User: The target is a DinB-like domain-containing protein from unclassified Chloroflexota: MTTRTAFLERLRARGRQTRERALTVVRDLTDEQLAWRPAPTAHSIAYTLWHLARTEDHFQNDVNGKGTVWTTGGFAEKWGYPEKGVGLGWEDERAASLPMPGKQRLLQYVESVFAQADAAADSLDEVKLNEKRYSTFFGYDAILGETLLGSITHGNRHLGEMEYIKGLQGMRGSATT

The starting minibinder has 75 residues: GIIARAYADFLDVLKEYLGAEKYSALSDEKRRKLFRMLLRFFRFEGAYDKFLDHVANDREQARGAIRAFLEKTLD

Backbone model:
């Protein structure tokens, strides 16, 4: 096994661990706790998890090439959500107006995406990591290794936010609390 | 400079995305706010230098990036 192959396995493991942790954070939460917003300019755990999953969905699609779970599963219509919007840069009123899909429906989408993201990461090897493919998230051609790294760093950013919001509600959620 | 070119490309794509009527209805302040959000997005994603490189060297990639941002933001 080469040093690069060992590192790729560690990256895949890190991505999987982040996704598993995100599910663990929310497993014991109620719909009210998921929907709670710390401030008018902040987002709920549910909103943050949806946004995280939409990004992972772009990642898995960029690798797998079979469409996003969001589109193939018809989730935008089912939830009354936008087809292409991911909550990026929205006015506070718009973000607050999104209907809460319910924990079970949210997790149905998120778990499906995470399974596809795990499969996508597992399919990469040293050759594929250097392939340039159109990134549906960035809108330009990107090296898949950069896309994999981006998904890991983006996932950990939002995981940290979810953990912190959970802590603000009096529950243990942060790695350092 | 490069930021001015990025803004010009951004405005072109914004107009194409919204259409002339909705584009004209946006104030200059709102257009600039969206542009700052675009730049912040690429900074947060660790792709700011790559985006500016496309602005300088590959207009179609830069325009694709702007369009994808607008779809994720305005849809």
């Amino acid at each position: 096994m080469t040093t690069r192959t060992a590192f790729l396995e560690r990256l895949r493991a890190r991505g999987r661990q982040t996704r598993e942790r995100a599910l663990t954070v929310v497993r014991d939460l109620t719909d009210e706790q998921l929907a709670w917003r710390p401030a008018p300019t902040a987002h709920s755990i549910a909103y943050t998890l949806w946004h995280l999953a939409r990004t992972e969905d772009h990642f898995q699609n960029d690798v797998n090439g079979k469409g996003t779970v969001w589109t193939t599963g018809g989730f935008a219509e089912k939830w009354g959500y936008p087809e292409k919007g991911v909550g990026l840069g929205w006015e506070d009123e718009r973000a607050a107006s999104l209907p809460m899909p319910g924990k079970q429906r949210l997790l149905q989408y998120v778990e499906s995406v995470f399974a596809q993201a795990d499969a996508a990461a597992d399919s990469l090897d040293e050759v594929k990591l250097n392939e340039k493919r159109y990134s549906t998230f960035f809108g330009y051609d990107a090296i898949l290794g950069e896309t994999l790294l981006g998904s890991i760093t983006h996932g950990n950013r939002h995981l940290g936010e979810m953990e912190y919001i959970k802590g603000l509600q009096g529950m243990r959620g942060s790695a350092t609390t | 400079g490069i930021i001015a070119r990025a803004y010009a490309d951004f405005l072109d794509v914004l107009k194409e995305y919204l259409g002339a009527e909705k584009y004209s209805a946006l104030s200059d302040e709102k257009r600039r706010k969206l542009f700052r959000m675009l730049l912040r997005f690429f900074r947060f994603e660790g792709a700011y230098d790559k985006f500016l490189d496309h602005v300088a060297n590959d207009r179609e990639q830069a325009r694709g990036a702007i369009r994808a941002f607008l779809e994720k933001t305005l849809d």

Where do they meet?

Reply: Binder helices 3 to 5 cover two target stretches, K84 to E91 and T136 to D141, where L88, F137, F138 and Y140 offer hydrophobic surfaces. All structures and binding effects here are computed, not measured. Each trial starts from the reference, the best design so far.

User: Take Q to R at position 61 and L to Y at 74, in helix 5. Q61 touches target Y140 and D141; L74 grazes target R94. Does binding weaken or strengthen?

Reply: It is predicted to weaken. Y74 stays peripheral, while R61 forms a salt bridge with target D141 but leaves Y140, possibly a poor exchange.

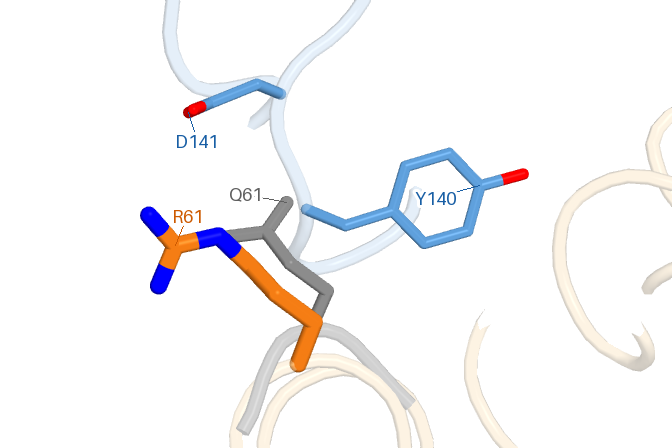
Q to R at position 61 near target Y140 and D141, with the old side chain gray, the new orange and the target blue. Each close-up shows one of several predicted models, with close polar atoms joined by dashes; a bond that most other predictions lack is treated as absent in the text.

User: Next come H to L at position 54 and A to K at 68. H54, in helix 4, meets target Y140; A68 skims target T136, F138 and G139. True or false: binding loosens.

Reply: False; modelled binding tightens, and both substitutions enter the reference. L54 keeps target Y140, and K68 lies against target Y134 and G139. Greasier packing or longer reach may help.

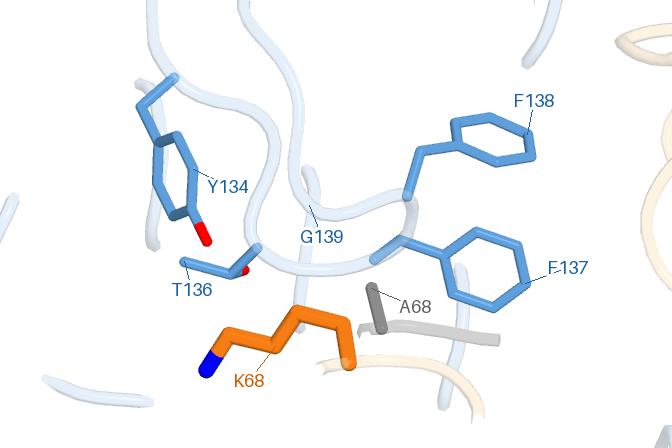
A to K at position 68, near target Y134 and G139.

User: What is your verdict on A to I at position 65, K to R at 68, F to L at 69 and K to Y at 72? The old residues meet target G139, Y134, G89 (faintly) and F137, respectively.

Reply: Very unfavourable; predicted binding plunges. Y72 keeps lysine's contacts, but I65 loses a backbone hydrogen bond to target G139, perhaps through crowding.

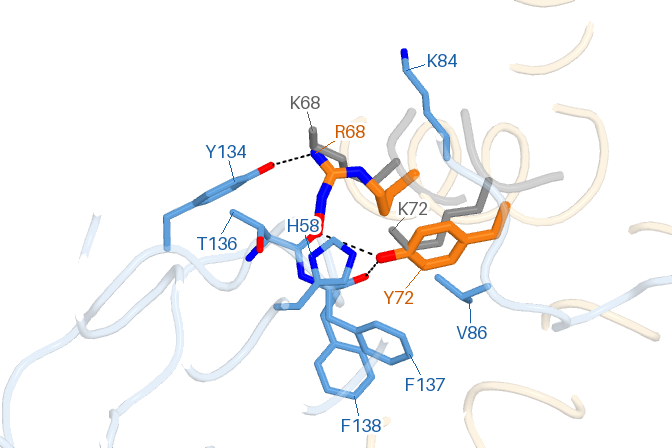
K to Y at position 72 and K to R at 68, near target V86, Y134 and F137.

User: Consider K to E at position 33, F to D at 41, L to V at 54 and Q to E at 61. K33 pairs with target E91, F41 covers target L88 and F137, and the others touch target Y140. Is binding raised, lowered or preserved?

Reply: Sharply lowered in the prediction, with no reliable bound structure. The new acids may repel target E91 and D141 and bury charge.

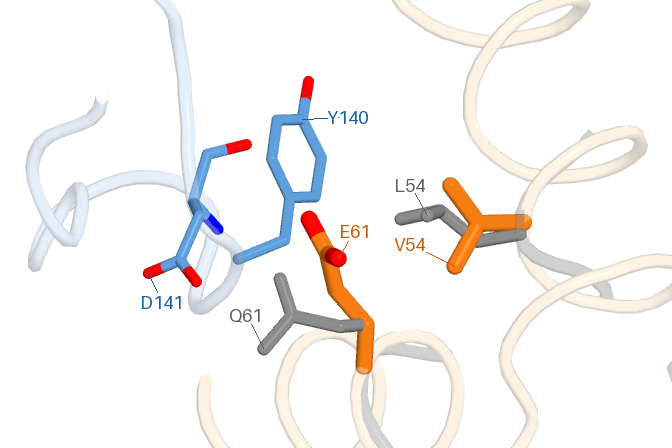
Q to E at position 61 and L to V at 54, overlaid on the reference pose near target Y140 and D141.

User: Try K to H at position 33, L to F at 54, Q to N at 61 and E to W at 71. K33 and E71 form salt bridges with target E91 and K84; the others flank target Y140. Weaker or stronger?

Reply: Much weaker, as computed. Both salt bridges go, although H33 hydrogen-bonds to target E91, and N61 falls short of target D141. These losses plausibly add up.

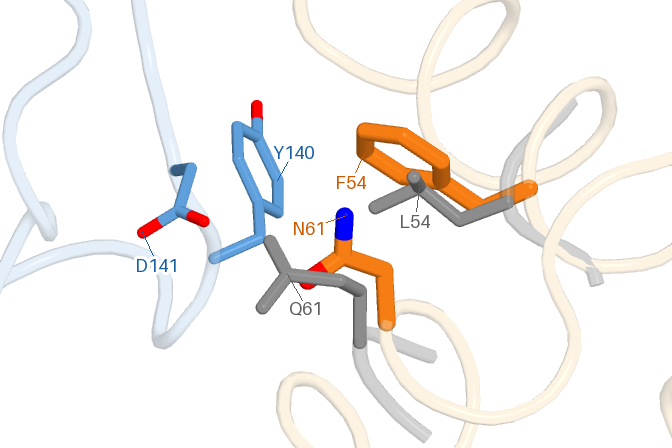
Q to N at position 61 and L to F at 54, near target Y140 and D141.

User: Now F to H at position 41 and D to N at 75. F41 touches target L88, F137 and F138; terminal D75 hydrogen-bonds to target E83, K84 and R94. True or false: binding drops.

Reply: True, by prediction. H41 keeps its partners, but N75 retains only target R94. That may matter in this setting, though neither substitution is isolated.

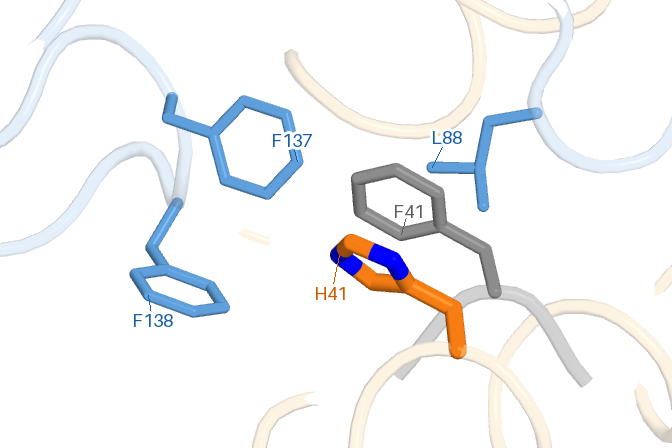
F to H at position 41, near target L88, F137 and F138.

User: How do you judge F to L at position 41, F to T at 44, E to T at 45 and L to E at 54? F41 and E45 touch target L88, F137 and F138; F44 meets target R157, and L54 target Y140.

Reply: Very unfavourably; expected binding falls steeply, and no dependable pose emerges. Smaller or charged side chains may cover the hydrophobic surface poorly.

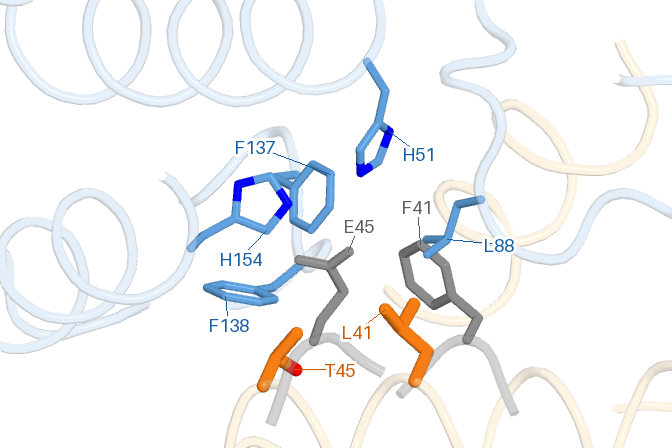
E to T at position 45 and F to L at 41, near target L88, F137 and F138.

User: Consider F to Q at position 44, A to V at 47, K to F at 72 and D to N at 75. The originals contact target R157, F138, V86 and K84, respectively. Does binding rise, fall or hold?

Reply: It is predicted to rise, and all four join the reference. F72 nestles among target H58, V86, L88 and F137, which probably suit a ring better than a charge, though the other substitutions may contribute.

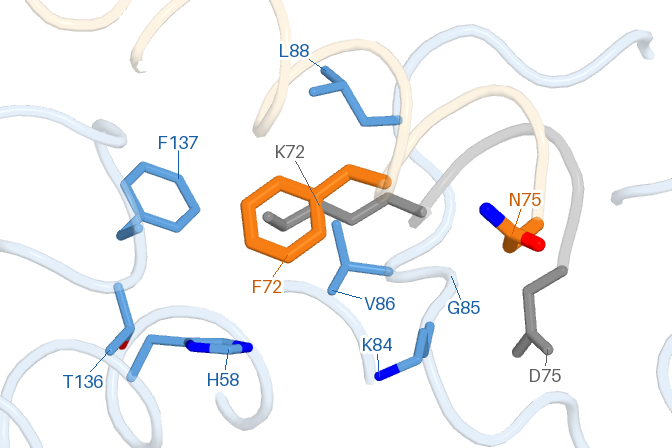
K to F at position 72 and D to N at 75, near target H58, K84, V86 and F137.

User: K68 lies along target T136 to G139, and T73 hydrogen-bonds to target L88's backbone. Do K to R at position 68 and T to I at 73 weaken or strengthen binding?

Reply: Neither; computed binding is steady, so the reference stays. R68 hydrogen-bonds to target Y134 and T136, while I73 trades its bond for packing. The changes may balance.

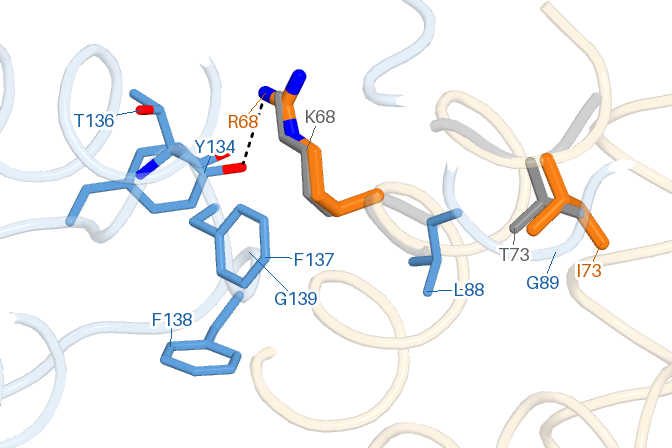
K to R at position 68 and T to I at 73, near target L88, Y134 and T136.

User: Take E to Q at position 45, Q to R at 61 and G to A at 64. E45 pairs with target R157, Q61 touches target Y140 and D141, and G64 brushes target G139. True or false: binding loosens.

Reply: True, and greatly, in the model. Q45 loses the salt bridge, R61 again leaves target Y140, and binder A65 loses its backbone bond. Each could contribute.

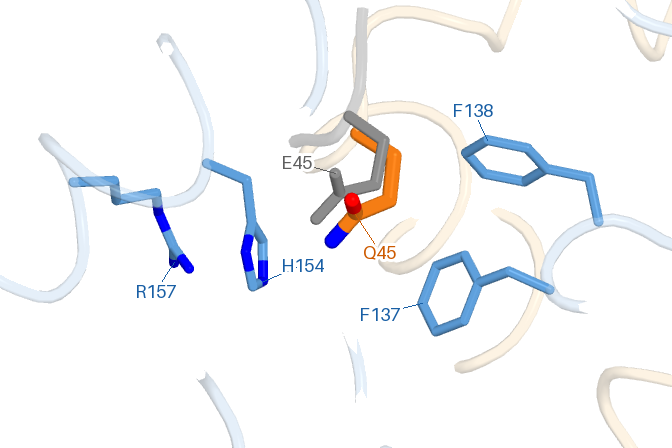
E to Q at position 45, near target F137, F138 and R157.

User: Your verdict on D to S at position 12, A to P at 20, F to H at 41 and K to P at 50? The first two lack stable target contacts; F41 meets target L88 and F137, and K50 target Y140.

Reply: Neutral; predicted binding is flat, leaving the reference unchanged. P50 only grazes target Y140, while H41 keeps both partners, suggesting either ring serves.

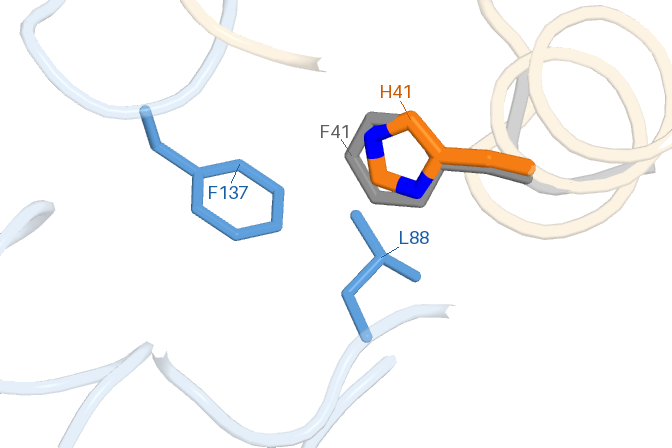
F to H at position 41, near target L88 and F137.

User: Consider L to Y at position 54, G to R at 64, K to Q at 68 and F to T at 72. The first three border target T136 to Y140; F72 fills the hollow by target V86. Is binding raised, lowered or preserved?

Reply: Greatly lowered, as modelled. Y54 and R64 gain contacts, but T72 scarcely reaches the target. Emptying that hollow is a likely cost.

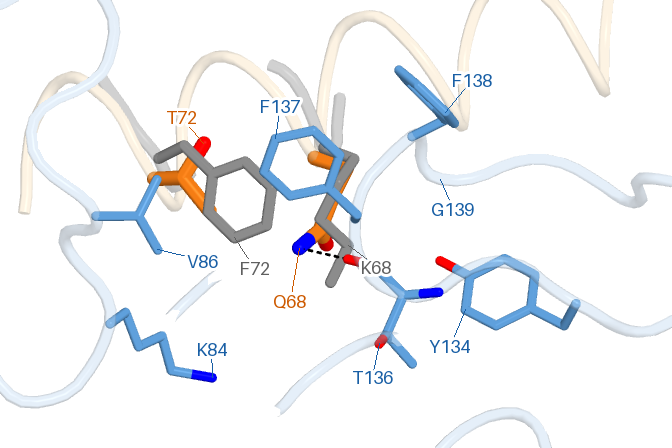
F to T at position 72 and K to Q at 68, near target V86, T136 and F137.

User: Try L to M at position 54, Q to N at 61, F to W at 72 and N to T at 75. L54 and Q61 touch target Y140, F72 the hollow, and N75 target K84. Weaker or stronger?

Reply: Neither, by prediction; the reference stands. W72 fills the hollow, and M54 and N61 keep target Y140, apparently preserving the important packing.

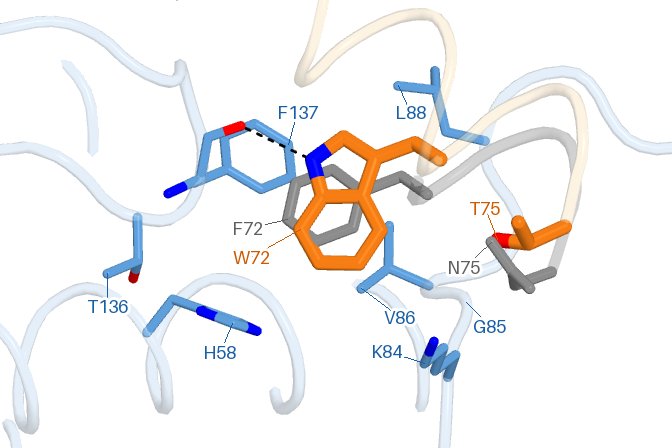
F to W at position 72 and N to T at 75, near target H58, K84, V86 and F137.

User: Now K to A at position 33, F to L at 41 and A to H at 65. Their target partners include E91, F137 and G139, respectively. True or false: this binds less tightly.

Reply: True; predicted binding is far weaker. A33 loses the salt bridge and L41 loses target F137. H65 keeps its backbone bond, so those losses or its bulk may be responsible.

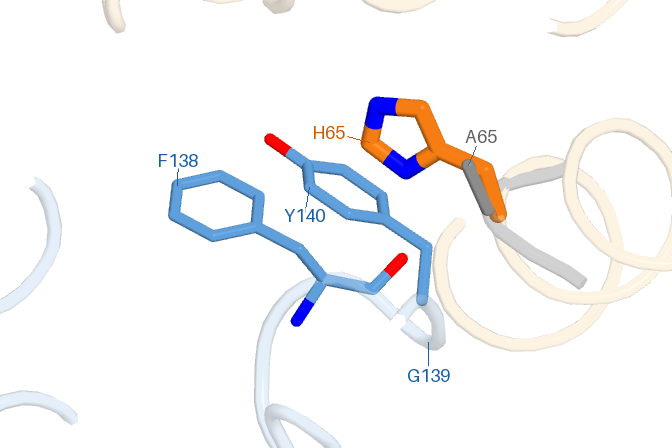
A to H at position 65, near target F138, G139 and Y140.

User: The backbones of binder Q44 and A65 bond to target R157 and G139. What verdict for Q to Y at position 44 and A to L at 65?

Reply: Unfavourable; computed binding declines. Y44 gains a hydrogen bond to target E161, but L65 loses its backbone bond, again suggesting limited room.

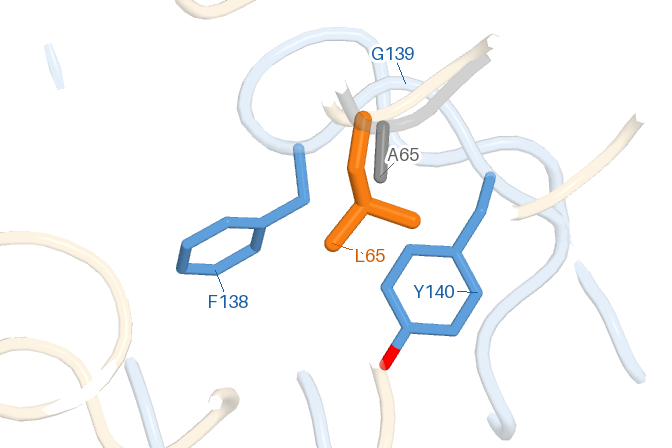
A to L at position 65, near target G139 and Y140.

User: Consider Q to R at position 44, V to A at 47, A to E at 65 and F to L at 72. The originals meet target R157, F138, G139 and the hollow, respectively. Does binding rise, fall or hold?

Reply: It is expected to fall sharply, with no trustworthy pose. Charge repulsion, crowding and thinner packing are possible causes, but no contacts are available to check.

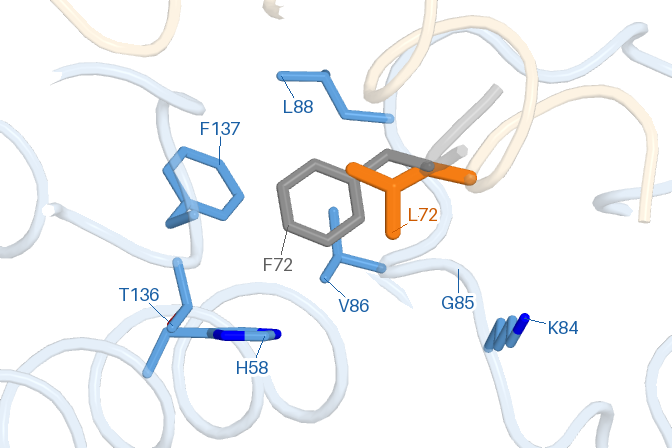
F to L at position 72, near target H58, V86 and F137.

User: Take M to L at position 37, F to H at 41 and E to F at 45, in helix 3. M37 touches target G89, F41 target L88 and F137, and E45 target F138 and R157. Does binding weaken or strengthen?

Reply: It strengthens in the model, and all three are kept. L37 barely reaches the target and H41 keeps its partners, while F45 settles among target T55, F59, F137, F138, G150 and H154. Filling this pocket probably outweighs the lost salt bridge.

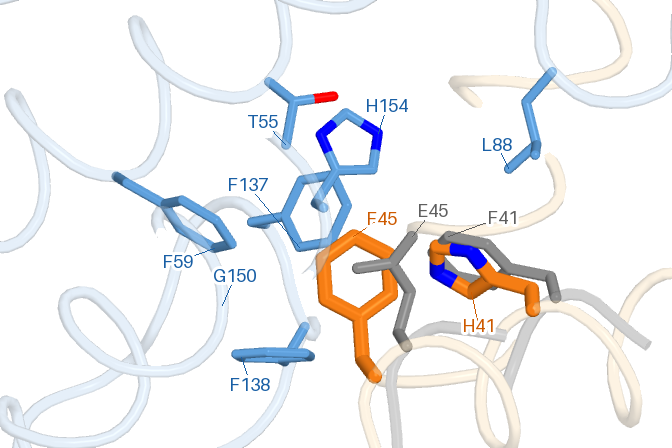
E to F at position 45 and F to H at 41, near target F59, F137, F138 and H154.

User: Which design is best overall?

Reply: This one, predicted to bind far better than the start: GIIARAYADFLDVLKEYLGAEKYSALSDEKRRKLFRLLLRHFRQFGVYDKFLDLVANDREQARGAIRKFLEFTLN

It carries L37, H41, Q44, F45, V47, L54, K68, F72 and N75.

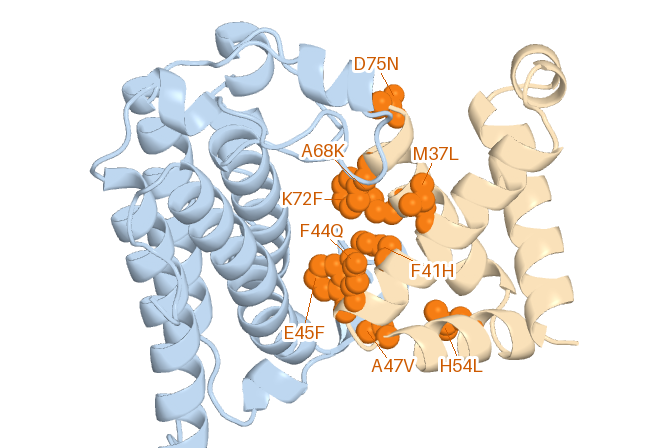
The final complex, with the target pale blue, the binder pale orange and changed side chains as orange spheres.

User: What does this target want from a binder?

Reply: The predictions favor aromatic rings around target F137: F at binder position 45, F or W at 72, and F or H at 41. They favor nonpolar L or M at 54 and an amide at 61 against target Y140, a long basic side chain at 68, and K33 opposite target E91. Small A65 appears to let the binder's backbone approach target G139.

They disfavor bulk at 65, smaller nonaromatic residues at 41 or 72, R at 61, and acids facing the target's acidic or hydrophobic patches. Because the substitutions always come in groups, each preference remains an inference.